The target is a Lachnospiraceae protein containing a transcription regulator TrmB N-terminal domain, modelled with this sequence: MEDKIKNQIDIINNKIKELNSLYHIAANRSGISDGEIGIWSVLLRPKEEYSQQDLSELLSLPKQTVNSIISGLTKKGFVYLKHVSGTRNRKVICLTEEGLKYGTNHVKWIFDAEESVLEQTDLK

The starting binder is a nanobody: DVQLQESGGGSVQAGGSLTLSCTASGLTGSPDLTGWYRQAPGKERELIATIGRSGNPDYKDSVQGRFIITRDNTGDNTKSTVTLQMNRLKPEDTAVYYCNTLTFRKGQDTWGQGTRVTVSS

Predicted complex (target, then binder):
């Protein structure tokens, strides 16, 4: 029992090292931060709308960090905020056409790489 | 040093097919991700297909169903070959096609020099 758990911890740690190398490569290519990668992973999901509060909770990022990243993406023309009808203050984040192009051309490879790292994870 | 060589580019009429190959040499293990990118004249380089360590592919919508990425999984970890079979080619597929490999444990991010594909109407 303890040997099984210790083996699982070793497997997870090795996968974390591979993911850290991937994020370093991503930063070298474009300067994208781990936080922004996380936000893109949610924004590129089809048919879902998230507020900045939702992103902060889902990704375990401080609200100010999410706000800073979303503001940057807004200035680049990749996202806009849409007021949710029937609410006083709730806004959701929407991709523009340019944001979708940018995400698919410059960010999506990171998620393909993450999948490659994790596909053979065996936590028996 | 890891080196990539793309091959198989050339000219073809619309509706035709070409097969591109990307051979990586000097590897000390299988690549973690291999991708095909293309760059049309005056355009940004775009990602069109990837294939992971286990052979799972992913495609850009504009090539889905026409292009097939495959990886040779035969046992020599010092070489790797990834193939892009391009079918039903259109003039808008005209571009220089680049191969990229990532090897995470080595921090390697390697690009080939590109191979030109021209599709005439």
């Amino acid at each position: 029992m303890e040997d099984k758990i210790k083996n699982q911890i070793d497997i997870i740690n090795n996968k974390i090292k591979e993911l850290n190398s991937l994020y370093h490569i991503a930063a070298n290519r474009s300067g994208i931060s781990d936080g922004e990668i996380g936000i893109w992973s949610v924004l590129l999901r089809p048919k879902e709308e998230y507020s900045q509060q939702d992103l902060s909770e889902l990704l375990s990022l401080p609200k100010q960090t999410v706000n800073s990243i979303i503001s940057g993406l807004t200035k680049k023309g990749f996202v806009y905020l849409k007021h949710v009808s029937g609410t006083r203050n709730r806004k959701v984040i929407c991709l523009t056409e340019e944001g979708l192009k940018y995400g698919t051309n410059h960010v999506k490879w990171i998620f393909d790489a993450e999948e490659s790292v994790l596909e053979q994870t065996d936590l028996k | 040093d890891v080196q990539l060589q793309e091959s198989g580019g050339g000219s073809v009429q619309a509706g035709g097919s070409l097969t591109l190959s990307c051979t990586a040499s000097g590897l000390t293990g299988s690549p973690d991700l291999t991708g095909w990118y293309r760059q049309a004249p005056g355009k940004e380089r775009e990602l069109i297909a990837t294939i992971g360590r286990s052979g799972n592919p992913d495609y850009k919508d504009s090539v889905q169903g026409r292009f097939i990425i495959t990886r040779d999984n035969t046992g020599d970890n010092t070489k790797s070959t990834v193939t892009l079979q391009m079918n039903r080619l259109k003039p808008e597929d005209t571009a220089v096609y680049y191969c990229n490999t990532l090897t995470f444990r080595k921090g390697q991010d390697t690009w080939g020099q590109g191979t030109r594909v021209t599709v005439s109407s």

The site is largely helical, with a nonpolar patch (target Leu22, Ile25, Trp109, Ala113 and Val117) bordered by polar residues including Glu18, Arg29, Asp112, Ser116 and Glu119. Numbering is sequential along each chain rather than by antibody convention. All structures and binding outcomes are computational predictions, not measurements. Each step modifies the parent sequence, the best design up to that point.

## Step 1: position 31

Variant p.Pro31Ser is predicted to enhance affinity and becomes the parent sequence. In CDR1, proline makes no steady contact, whereas serine hydrogen-bonds to target Lys15 and Glu18 and rests against Val117. Nearby like-charge pairings disappear, as does the salt bridge from binder Arg53 to target Glu18. The gain may owe more to relieving proline's backbone constraint than to the new bonds.

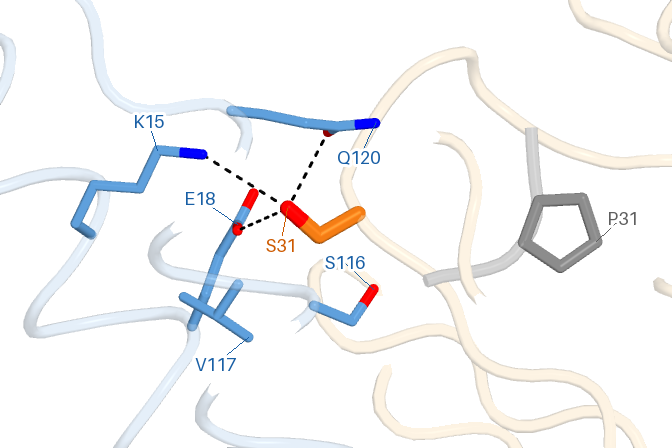
The p.Pro31Ser change, old binder overlaid on the new pose, with the old side chain gray, the new orange, and target Lys15, Glu18 and Val117 blue. Dashes in these pictures mark polar contacts in a single prediction; a bond that most other predictions lack is treated as absent in the text.

## Step 2: position 33

Against the parent sequence, p.Leu33Thr gives far weaker modelled binding and is discarded. Leucine in CDR1 lies against target Asp112 and Ala113. The smaller threonine instead hydrogen-bonds to Ser116, which loses its bond to the backbone of binder Asp32. A polar contact appears to be a poor substitute for nonpolar packing here.

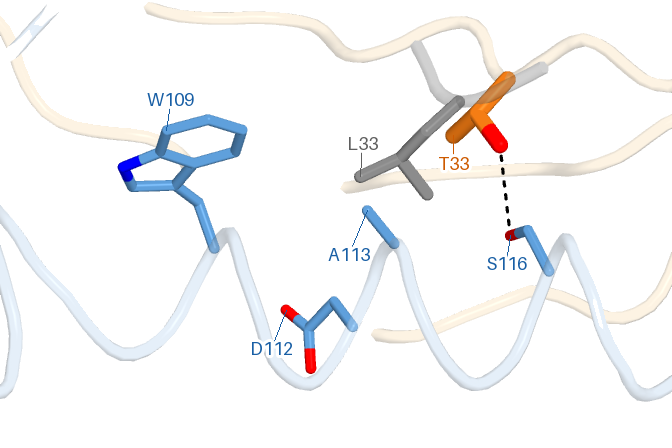
The p.Leu33Thr change beside target Asp112, Ala113 and Ser116.

## Step 3: position 31

For p.Ser31Ala, the computed binding verdict is neutral, and serine stays. Alanine gives up the contacts with target Lys15, Glu18 and Val117 at no evident cost, suggesting that the earlier benefit comes from removing proline.

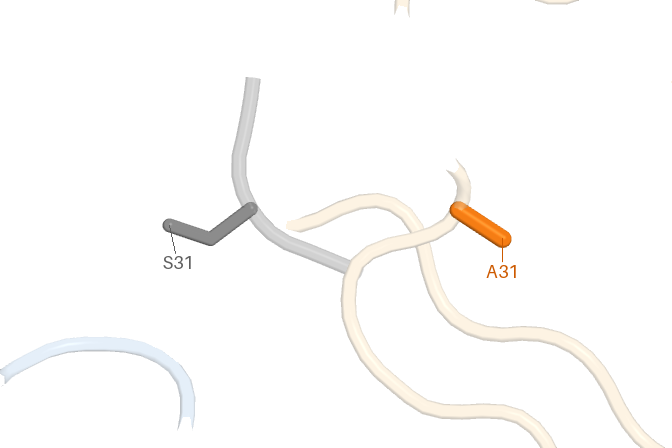
The p.Ser31Ala change, old binder overlaid on the new pose.

## Step 4: position 102

The p.Leu102Val variant is expected to bind about as well as the parent sequence, which is retained. Both CDR3 side chains meet target Ile25 and Trp109, so this nonpolar surface seems to accept either aliphatic residue.

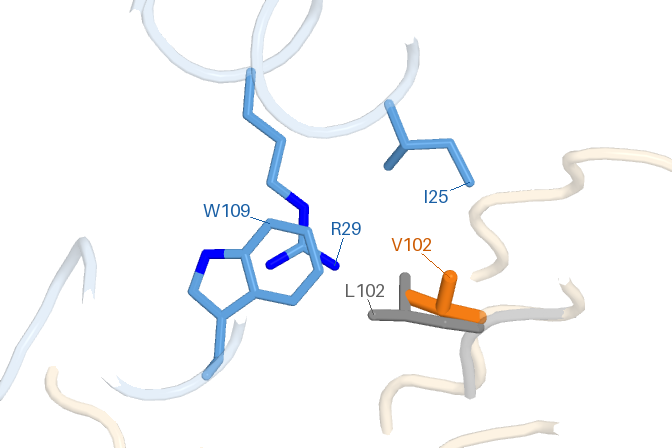
The p.Leu102Val change beside target Ile25, Arg29 and Trp109.

## Step 5: position 53

According to the model, p.Arg53Lys probably leaves recognition intact; it is not adopted. Arginine in CDR2 leans on target Gln120, while lysine only grazes Ser116. The Gln120 contact therefore appears dispensable.

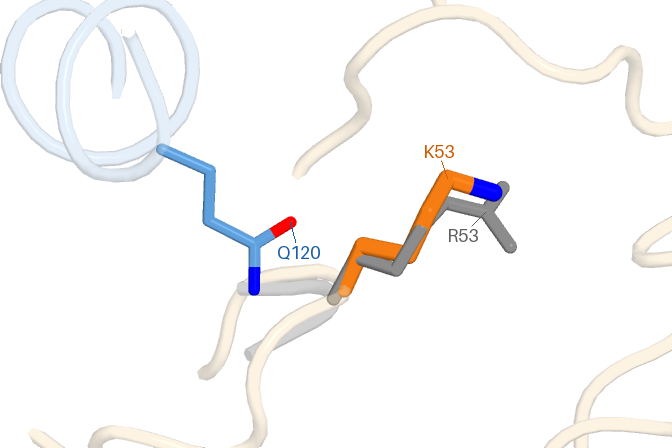
The p.Arg53Lys change near target Gln120.

## Step 6: position 52

Compared with the parent sequence, p.Gly52Thr ranks higher for predicted binding and is carried forward. Glycine in CDR2 scarcely reaches target Ser116, whereas threonine sits against Glu115 and Ser116 and hydrogen-bonds to Glu119. The backbones of binder Arg53 and Ser54 also gain bonds to that helix. A small side chain bearing both methyl and hydroxyl groups plausibly fills a gap and settles the loop.

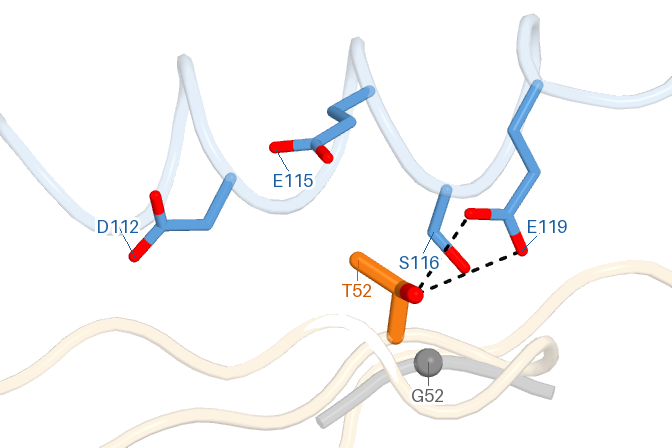
The p.Gly52Thr change beside target Glu115, Ser116 and Glu119.

## Step 7: positions 31 and 33

Variant p.Ser31Ala + p.Leu33Lys is predicted to lower affinity sharply and is rejected. No reliable pose emerges, so its contacts are unknown. Because alanine alone is tolerated in an earlier background, suspicion falls on lysine, which would bring a charge to the edge of the nonpolar patch at target Ala113.

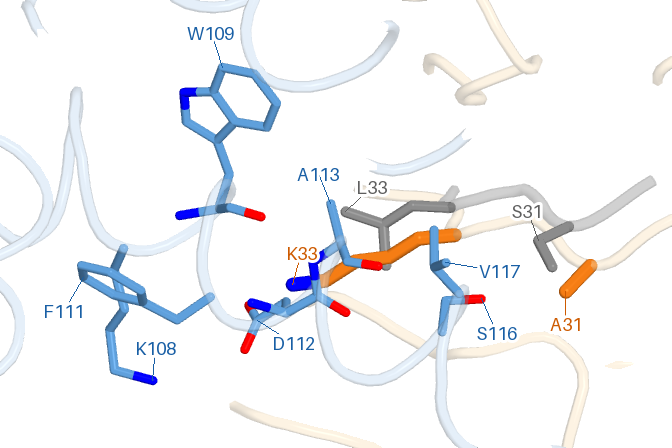
The p.Ser31Ala + p.Leu33Lys variant overlaid on the earlier pose, with target Asp112, Ala113 and Val117.

## Step 8: position 33

Relative to the parent sequence, p.Leu33Tyr shows weaker computed binding, so leucine remains. Tyrosine keeps the packing with target Asp112 and Ala113 and adds Ser116, but binder Thr50 and Asp58 lose contacts with Asp112. Its hydroxyl-bearing ring may be difficult to accommodate in this space.

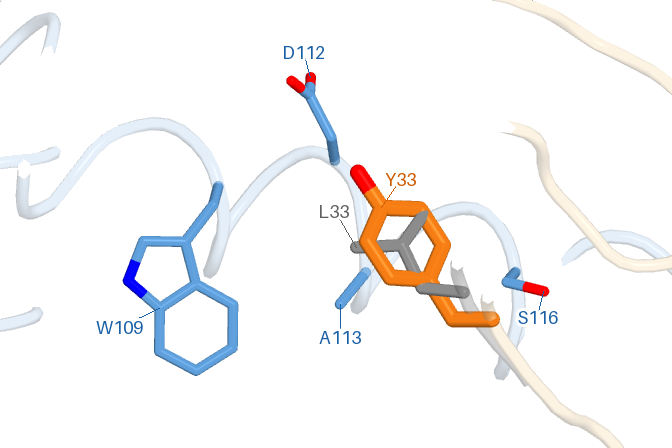
The p.Leu33Tyr change beside target Asp112, Ala113 and Ser116.

## Step 9: positions 33 and 53

For p.Leu33Phe + p.Arg53Ser, the predicted effect on binding is favorable, and both changes enter the parent sequence. Phenylalanine covers target Asp112, Ala113 and Ser116 as tyrosine does, but without a hydroxyl. Ser53 adds a side-chain hydrogen bond to target Ser116 and a backbone bond to Glu119. These gains apparently outweigh contacts lost by binder Ser31 and Thr50, although neither change can be credited separately.

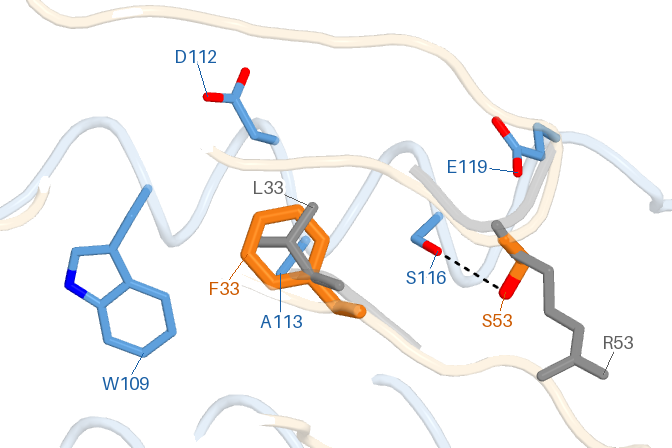
The p.Leu33Phe + p.Arg53Ser changes with target Asp112, Ala113, Ser116 and Glu119.

## Step 10: positions 33 and 109

The p.Phe33Tyr + p.Asp109Asn variant is expected to bind far less tightly than the parent sequence and is dropped. The ring keeps its packing partners. In CDR3, asparagine still touches target Ile25 but replaces the salt bridge to Arg29 with a hydrogen bond. The added hydroxyl and the lost charge may both contribute.

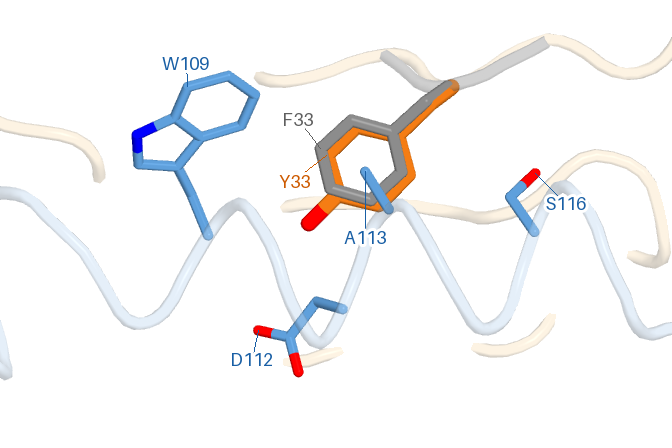
The p.Phe33Tyr change beside target Asp112, Ala113 and Ser116.

## Step 11: position 33

In the model, p.Phe33Trp probably impairs recognition, and phenylalanine is kept. Tryptophan retains contact with target Ala113 and Ser116 but exchanges Asp112 for Trp109. The larger ring may fit less well, though the contacts alone do not explain the decline.

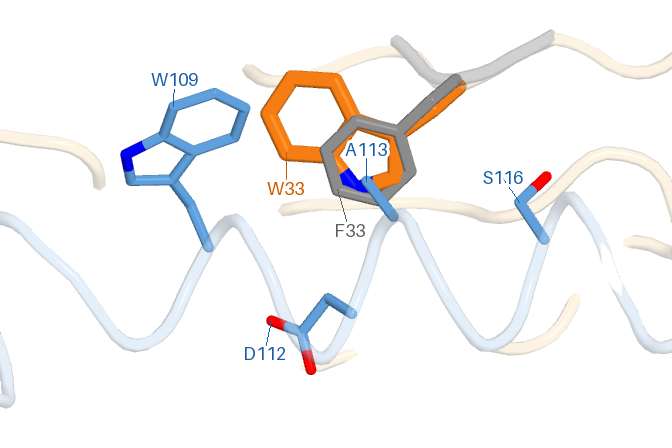
The p.Phe33Trp change beside target Trp109, Asp112, Ala113 and Ser116.

## Step 12: position 100

Set against the parent sequence, p.Asn100Glu ranks lower for predicted binding and is not retained. A hydrogen bond from this CDR3 position to target Arg29 becomes a salt bridge, which would ordinarily seem helpful. However, binder Asp109 already pairs with that arginine, and another carboxylate may cost more in repulsion and desolvation than it returns.

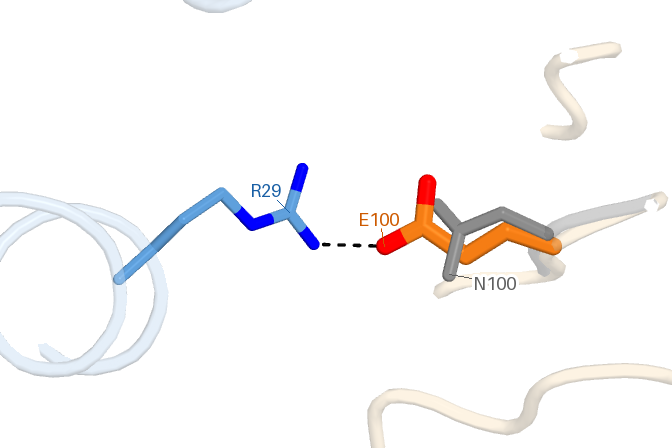
The p.Asn100Glu change beside target Arg29.

## Step 13: position 104

Variant p.Phe104Arg is predicted to reduce affinity greatly and is discarded. Phenylalanine in CDR3 nestles among target Glu18, Leu22 and Val117, with a backbone bond to Ser21. The arginine variant cannot be placed with confidence, but losing a hydrophobic anchor is a reasonable explanation.

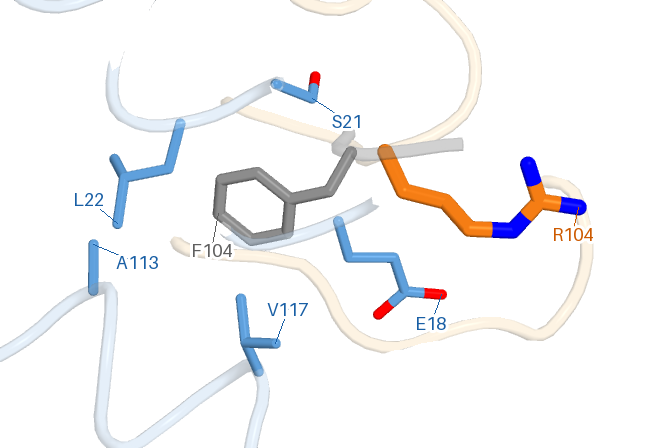
The p.Phe104Arg variant overlaid on the earlier pose, with target Glu18, Ser21, Leu22 and Val117.

## Step 14: position 50

With p.Thr50Gln, modelled binding is far weaker than for the parent sequence, which stands. Threonine in CDR2 now only brushes target Asp112. Glutamine packs against and hydrogen-bonds to that residue, while binder Asp58 loses its own packing there. Crowding is possible, but these contacts do not account for so large a loss.

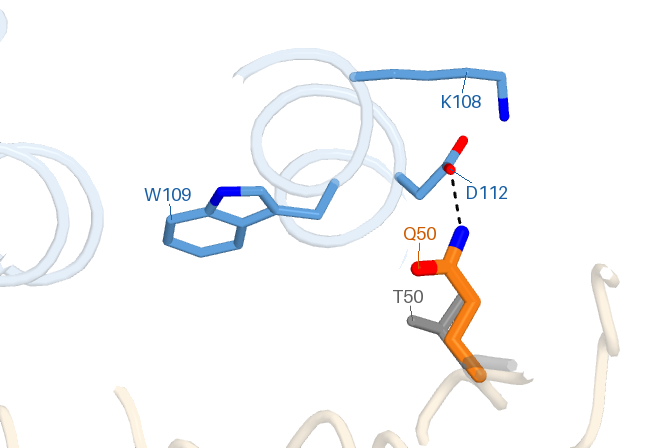
The p.Thr50Gln change beside target Lys108, Trp109 and Asp112.

## Step 15: position 33

For p.Phe33Glu, the computed binding verdict is strongly unfavorable, and the change is rejected. No dependable pose is available. Glutamate presumably sacrifices the ring's packing with target Asp112, Ala113 and Ser116 while bringing a like charge toward Asp112.

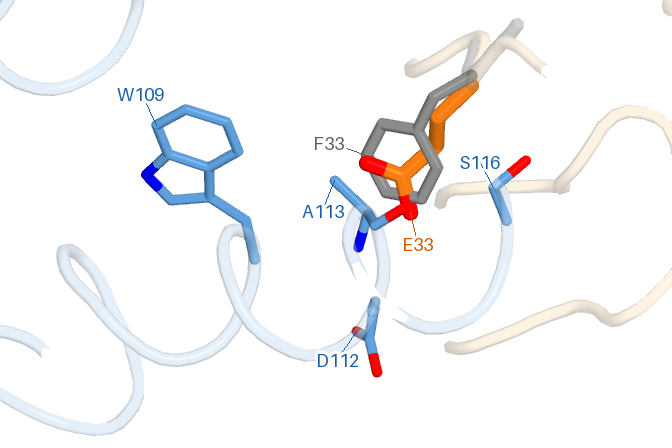
The p.Phe33Glu variant overlaid on the earlier pose, with target Asp112, Ala113 and Ser116.

## The resulting design

The best design, p.Pro31Ser + p.Leu33Phe + p.Gly52Thr + p.Arg53Ser, has a confidently modelled interface and far better predicted binding than the start: DVQLQESGGGSVQAGGSLTLSCTASGLTGSSDFTGWYRQAPGKERELIATITSSGNPDYKDSVQGRFIITRDNTGDNTKSTVTLQMNRLKPEDTAVYYCNTLTFRKGQDTWGQGTRVTVSS

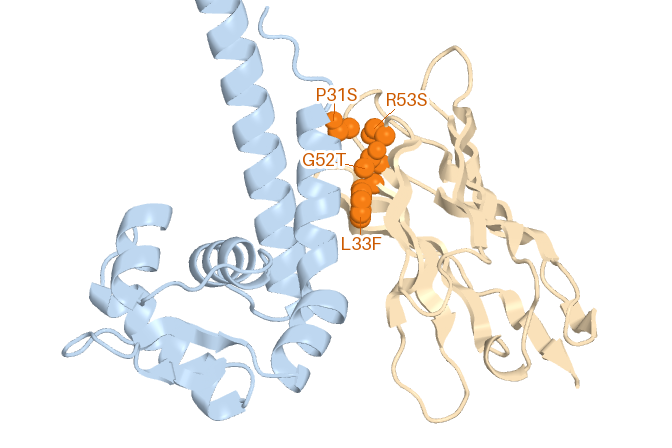
The final complex, with the target pale blue, the binder pale orange and the changed side chains as orange spheres.

The predictions favor a hydrophobic core on the binder: phenylalanine at 104, leucine or valine at 102, and a nonpolar residue at 33, with phenylalanine alongside Ser53 the best combination tried. Around this core, they favor serine or alanine over proline at 31, and threonine at 52 within a CDR2 loop that hydrogen-bonds to target Ser116 and Glu119. Target Arg29 is best met by neutral Asn100 and, less certainly, acidic Asp109. Binder framework residues Tyr37 and Leu47 also contact the site but remain untested.

The predictions disfavor charged residues, threonine, tyrosine or tryptophan at 33, arginine at 104, glutamine at 50 and glutamate at 100, even where the change offers a new hydrogen bond or salt bridge.